Designing a minibinder for a MerR regulator

The target is a DNA-binding transcriptional regulator of the MerR family from Actinomycetes, possibly a single domain of it.

Target sequence: MGTGQQNLRLYERKGLLDPQRTEGGTRRYSEKDLDILRRISHLLAQGLNLSGIRLVLSLEAENISLKNKLDRQEAKPDQQQNTSES

Starting binder, 93 residues: SNMIIELPPDGTIRLTINGKTYTLPSFSKDPDDFGLFLYGVRDYMLLIDQDGDRYAEMVFRDDELVRTARLRGNYNSDEAARAMAERIVAELQ

Structure prediction before any mutation:
């Protein structure tokens, strides 16, 4: 399903989106950036303002980081054979 | 599928889908004025400036750009932009 109108410049100024800049000043929005835009649209529809959205996105990123650290700790002694990733 | 949108300073819009690049119709010289409306990403894209009075319409089938148009209108709400996108998609069925 599509998303509503996106204000890319506002989101960049508010720290919600950080598109890559290429040579010549081109803004580049990758699929990851588009996923962030879809998430912002979803949270706006739930009634959050941009400040609340920034907090939610920050907490989601930290949750992912903590989950990754737990997965590494759980696997580290048993991961002597390094089978989880080549 | 991999989609990349690039907004160079000259006001053109580059869209890359699965390694194939399209240069889209320009509707603003100031890339900081771009709003982006993504409805049915694979089938329809509507790009409007921030005040919603201009847009470019692009229609895709199977990751191929099959139609472009430059239209003028006031699309300063999500409801109006979505209604236009839905109407255009229906007309192409």
């Amino acid at each position: 399903m599509g998303t509503g109108q996106q204000n890319l410049r506002l989101y960049e100024r508010k720290g919600l989106l950080d598109p890559q800049r290429t040579e010549g000043g081109t803004r580049r929005y990758s699929e990851k950036d588009l996923d962030i835009l879809r998430r912002i649209s979803h949270l706006l529809a739930q009634g959050l303002n941009l400040s609340g959205i920034r907090l939610v996105l920050s907490l989601e990123a930290e949750n992912i980081s903590l989950k990754n650290k737990l997965d590494r700790q759980e696997a580290k002694p048993d991961q002597q054979q390094n089978t989880s990733e080549s | 599928s991999n989609m990349i949108i690039e907004l160079p300073p000259d006001g053109t819009i580059r869209l890359t889908i699965n390694g194939k690049t399209y240069t889209l119709p320009s509707f603003s010289k100031d890339p900081d004025d771009f709003g982006l409306f993504l409805y049915g990403v694979r089938d329809y894209m509507l790009l409007i400036d921030q005040d919603g009075d201009r847009y470019a319409e692009m229609v895709f089938r199977d990751d191929e750009l099959v139609r472009t148009a430059r239209l003028r209108g006031n699309y300063n709400s999500d409801e109006a932009a979505r209604a236009m996108a839905e109407r255009i998609v229906a007309e192409l069925q």

The site spans the target's N-terminal region up to R9, a stretch of strand from G25 to Y29, and a helical face from E31 to Q46. At the start, the binder's first strand pairs with the backbone of target R27, Y29 and E31, while its fourth strand lies against the N-terminal region. All structures here are computer models, and every effect on binding is predicted from them rather than measured. Each variant is compared with its parent, the best design so far.

1. Does binding rise after I5->K and Y39->H? Result: No, it is predicted to fall. In the parent, I5 pairs with the backbone of target Y29 and rests against target L34, while binder Y39 grazes target T3. The variant cannot be placed reliably. A charge beside leucine may be unwelcome, though either replacement could be responsible.

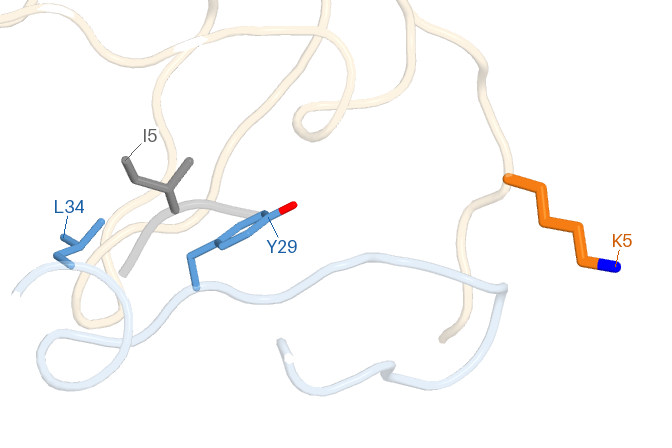
I5->K overlaid on the parent's pose near target Y29 and L34, with the old side chain gray, the new one orange and target residues blue. Only one of the repeated predictions is pictured each time, with dashes for its possible hydrogen bonds; some don't hold up in repeat predictions, and the text doesn't count them.

2. Would the variant with I5->D and P31->W be preferred over the parent? Result: No, the parent is predicted to bind better. Aspartate puts a charge where isoleucine meets target L34, and bulky tryptophan replaces a proline that skims target R27. No dependable arrangement emerges, perhaps partly because aspartate is a poor strand former.

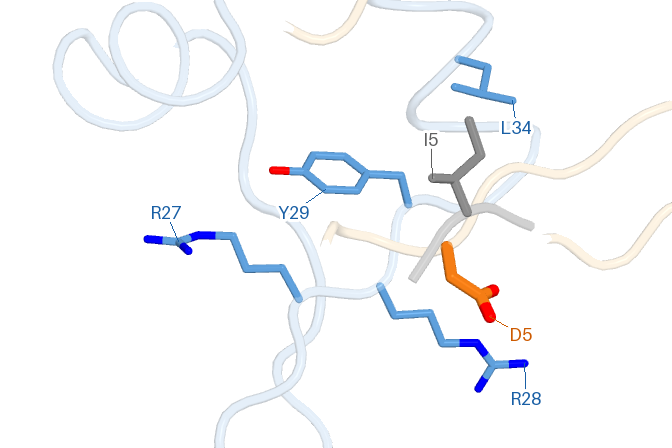
I5->D overlaid on the parent's pose, beside target R27, R28, Y29 and L34.

3. Is the variant with I5->Y and F37->S a stronger binder? Result: No, it is modelled as weaker. The parent's F37 lies across target T3, G4 and Q5, a surface serine could hardly cover, and tyrosine may be too large beside target L34. Both ideas are tentative, since the variant's placement is uncertain.

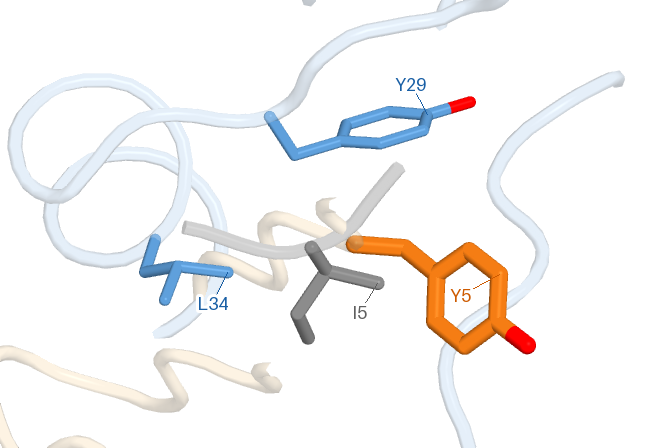
I5->Y overlaid on the parent's pose, next to target Y29 and L34.

4. Would you call L46->V with E79->A a gain or a loss for binding? Result: A predicted gain, so this becomes the parent. Neither binder position, in the fifth strand and the helix respectively, holds a steady target contact before or after. Binder P9 loses its contact with target G24, which does not explain the improvement.

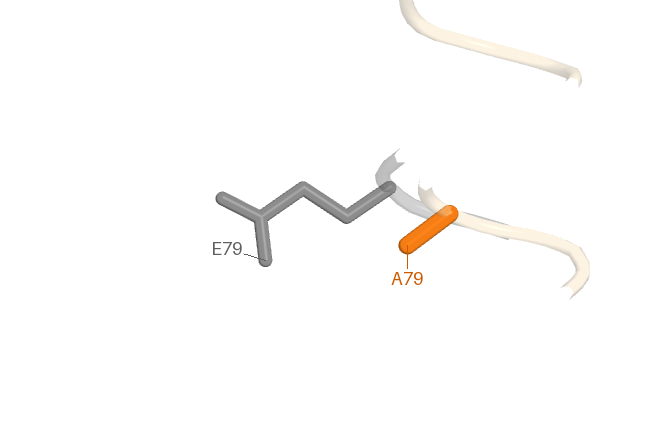
E79->A, with the old binder overlaid on the new pose and no target residue near enough to draw.

5. Does binding rise after D51->Y and R82->E? Result: Yes, predicted binding rises, and both are kept. Binder position 51 has no lasting target contact either way, and in the helix E82 gives up arginine's faint touch on target S41 and A45. The binder shifts: its L38 pairs with the backbone of target Q6 and its Y39 meets target G4 and Q5, while its I5 and L38 leave target L34 and L37. Any benefit seems indirect.

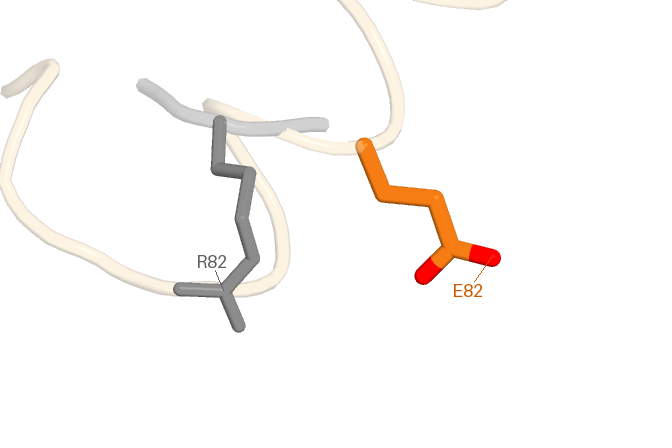
R82->E, with the old binder overlaid on the new pose and no target residue within drawing range.

6. Would the variant with D33->G and F37->L be preferred for engaging the target? Result: No, the parent is expected to bind far better. Binder F37 rests on target Q5 and N7, whereas leucine meets target G4; binder position 33 holds no steady contact in either form. The pose moves, costing side-chain contacts with target Y29 and R27 and the backbone bond from binder L36 to target L8. A smaller side chain, a looser loop or both may be the cause.

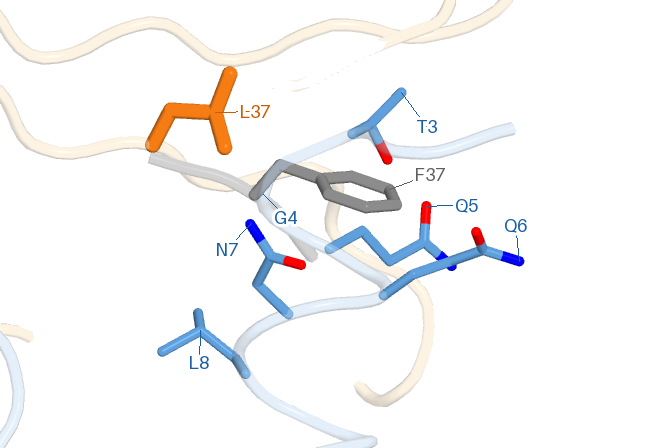
F37->L beside the target segment from T3 to L8.

7. Is the variant with I5->H, L36->T and D43->K a stronger binder? Result: No, it is predicted to be far weaker. The parent's I5 and L36 hold target Y29 and L8, respectively, through both backbone and side chain, while its D43 has no regular partner. The variant finds no convincing pose, plausibly because two hydrophobic anchors turn more polar at once.

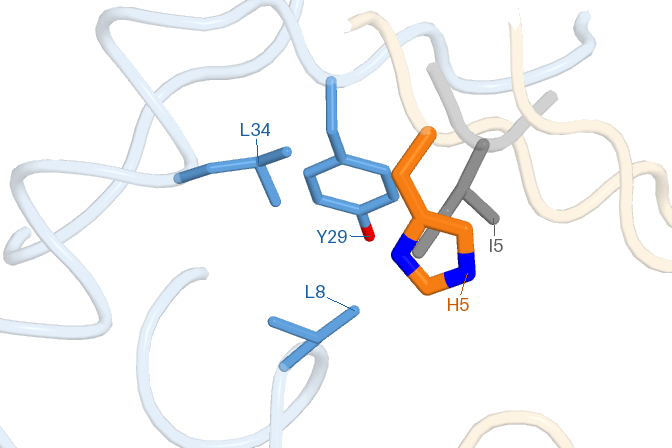
I5->H with target L8, Y29 and L34.

8. In your view, is P8->D with F34->I a gain or a loss? Result: A computed gain, and both carry forward. Binder P8 leans on target T26, whereas aspartate forms a hydrogen bond with it, as suits a threonine. Binder position 34 trades packing against target R9 for a hydrogen bond to it from the backbone. These polar links may outweigh the lost packing of binder L7 against target R27, but their shares cannot be separated.

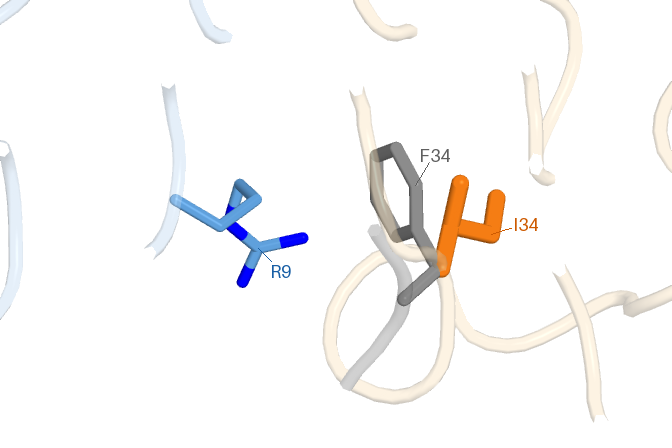
F34->I next to target R9.

9. Does binding rise after L7->Q and P9->N? Result: No, predicted binding falls. Binder Q7 keeps the backbone pairing with target R27 and adds a hydrogen bond to target R9. Binder N9 bonds to the backbone of target G24, replacing proline's contact with target G25, and binder Y75 gains a bond to target Q5. However, binder I34 loses its bond to target R9, and binder L38 leaves target L8. New hydrogen bonds may not repay the cost of removing water from polar groups.

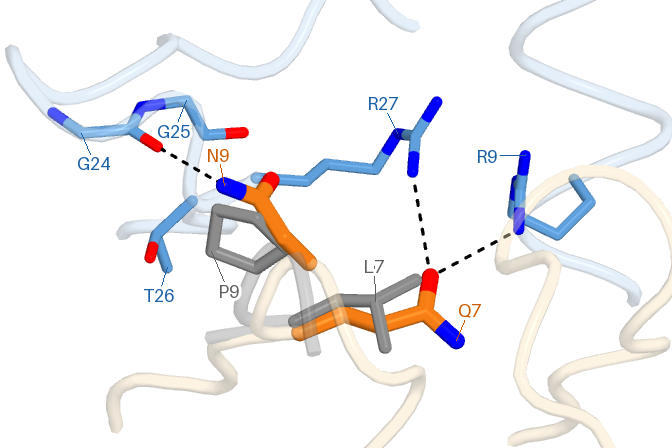
L7->Q and P9->N among target R9, G24, G25, T26 and R27.

10. Would the variant with F37->R, V41->I and D62->K be preferred over the parent? Result: Yes, it is predicted to bind better and takes over as parent. Binder position 37 leaves target Q5 and N7 and only brushes target S41; the other two positions make no steady contact. As the binder resettles, its M3 pairs with the backbone of target E31, and its I5 and L7 regain target L34 and R27, while polar links to target R9 disappear. A better seated first strand may explain the gain.

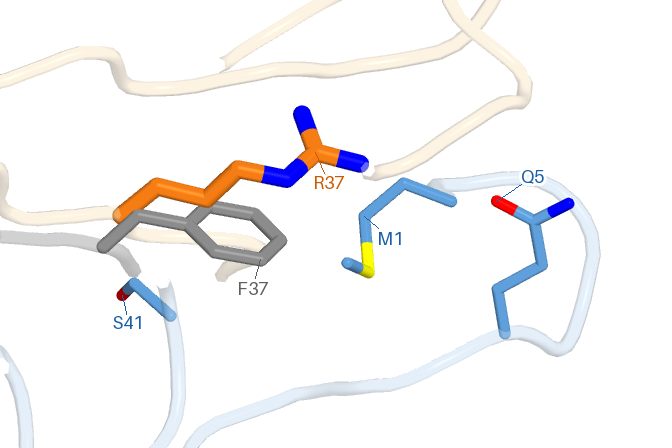
F37->R near target M1, Q5 and S41, with the old binder overlaid on the new pose.

11. Is the variant with I4->L and D33->N a stronger binder? Result: No, it is modelled to bind about as well, so the parent stays. Leucine lies against target R28 just as isoleucine does, apparently offering a similar nonpolar surface. Binder position 33 moves its glancing contact from target N7 to T3 and G4, and the backbone of binder P31 gains a bond to target R27.

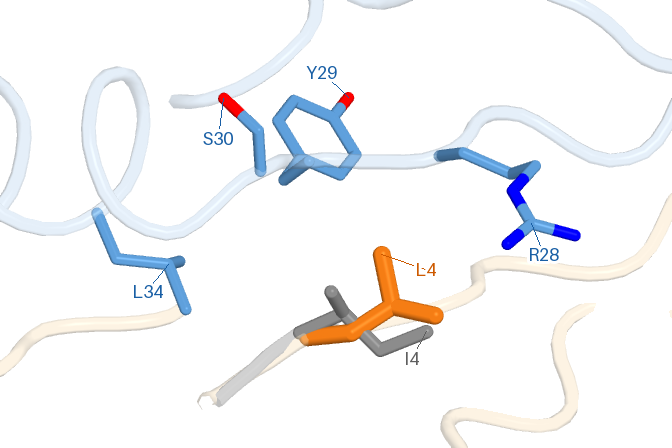
I4->L alongside target R28, Y29, S30 and L34.

12. Would you judge D33->K, G40->E and Y75->E together a gain or a loss? Result: A predicted loss. Binder E40 forms a salt bridge with target R38, which glycine scarcely reaches, while binder K33 and E75 have no steady partners. The pose shifts, and although binder L7 gains target Y29 and binder D32 trades packing for a salt bridge with target R9, binder I34 loses both its backbone pairing and its packing with target L8. That loss may outweigh the new charge pairs.

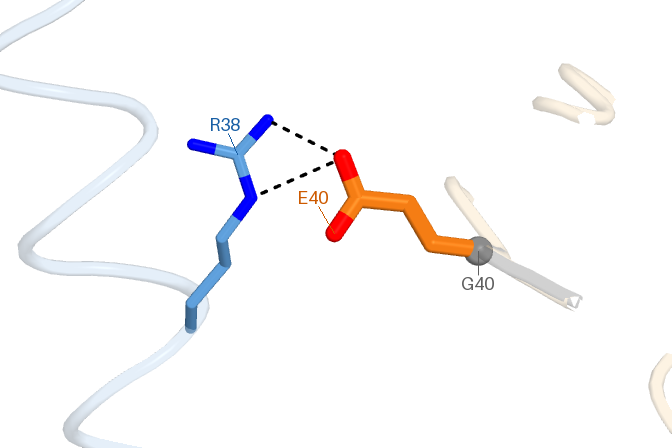
G40->E facing target R38, with the old binder overlaid on the new pose.

13. Does binding rise after G35->D and N74->D? Result: No, it is predicted to fall sharply. The parent's G35 lightly touches target Q6 and N7, and its N74 has no stable contact. The variant has no trustworthy pose. Glycine may give this binder loop a shape or closeness that aspartate cannot, though the second replacement could also matter.

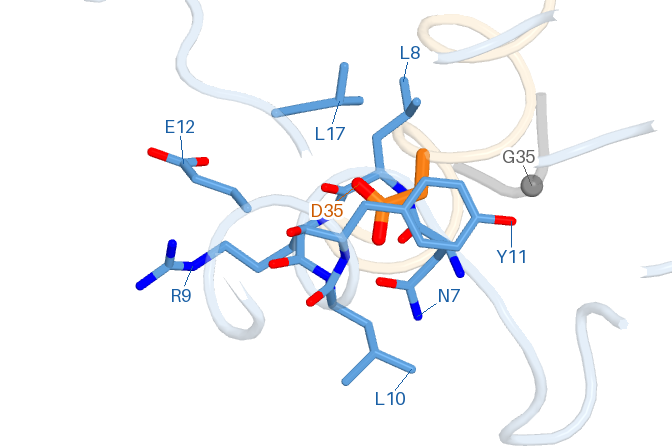
G35->D overlaid on the parent's pose, near target N7, L8, R9 and their neighbours.

14. Would the variant with I17->V, D33->K and G40->E be preferred? Result: No, the parent is expected to bind better. Binder V17 and K33 make no steady target contact. Binder E40 again bridges to target R38, the pose shifts, and binder I34 again lets go of target L8. The echo of variant 12 points to the shared pair of replacements without singling out either.

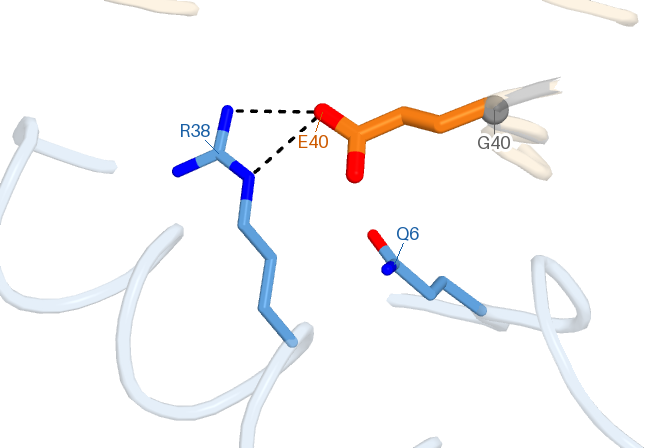
G40->E with target Q6 and R38, the old binder overlaid on the new pose.

15. Is the variant with L15->P and G35->D a stronger binder? Result: No, it is computed to be weaker. Binder D35 only grazes target N7, and neighbouring I34 no longer packs against target L8. This fits a preference for glycine, but proline, though it makes no steady target contact, could also distort the binder's second strand.

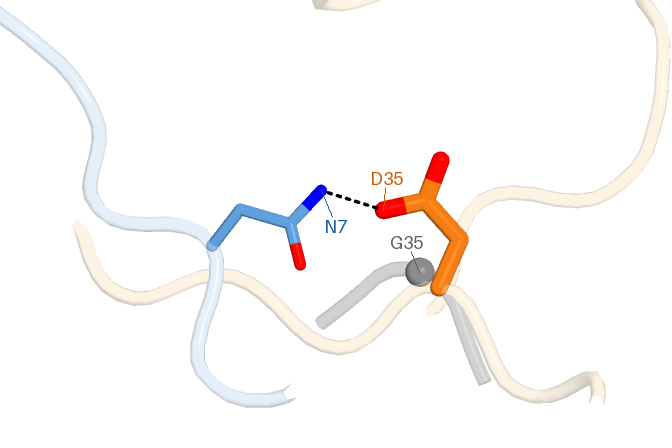
G35->D beside target N7, with the old binder overlaid on the new pose.

16. What would you say of E6->I, I34->Q and N76->D, gain or loss? Result: A large predicted loss. The parent's E6 rests against target T26 and R28 and forms a salt bridge with the latter, its I34 holds target L8, and its N76 has no regular partner. The variant cannot be positioned with confidence. Removing a charge pair and a hydrophobic contact together is a likely cause.

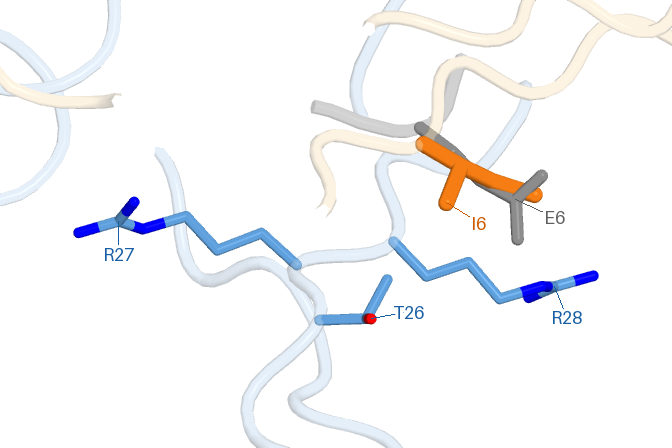
E6->I with target T26, R27 and R28.

The best design overall is variant 10, predicted to bind far better than the start, with a confidently modelled interface. It carries P8->D, F34->I, F37->R, V41->I, L46->V, D51->Y, D62->K, E79->A and R82->E.

Final sequence: SNMIIELDPDGTIRLTINGKTYTLPSFSKDPDDIGLRLYGIRDYMVLIDQYGDRYAEMVFRKDELVRTARLRGNYNSDAAAEAMAERIVAELQ

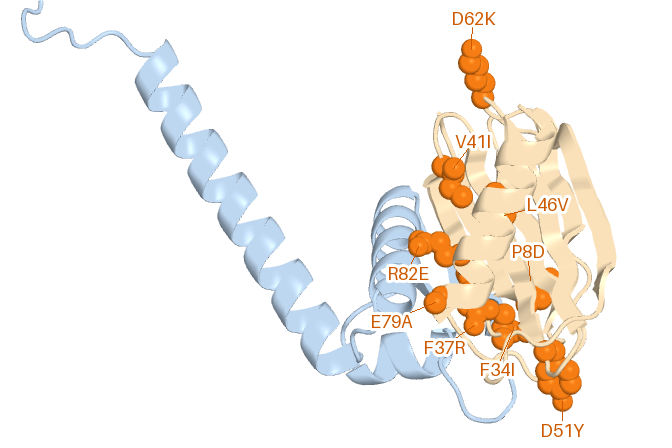
The final complex, with the target pale blue, the binder pale orange and side chains that differ from the start as orange spheres.

What, then, does this target want? The predictions favor a binder strand whose M3, I5 and L7 pair with the backbone of target E31, Y29 and R27 and present nonpolar side chains. Along that strand, they favor isoleucine or leucine at position 4 and glutamate at 6 against target R28, and a hydrogen-bond acceptor at 8 for target T26.

They also favor aliphatic side chains at binder positions 34, 36 and 38, covering target L8, L34 and L37, with glycine at binder position 35. Binder D32 pairs with target R27, while binder Y39, D78 and E82 follow the target helix from S41 to A45.

Because replacements always come in groups here, the cautions are inferences. The predictions disfavor charged or aromatic residues at binder position 5, aspartate at 35, polar replacements at 7, 34 or 36, and K33 combined with E40, whose new salt bridge comes with a lost hold on target L8.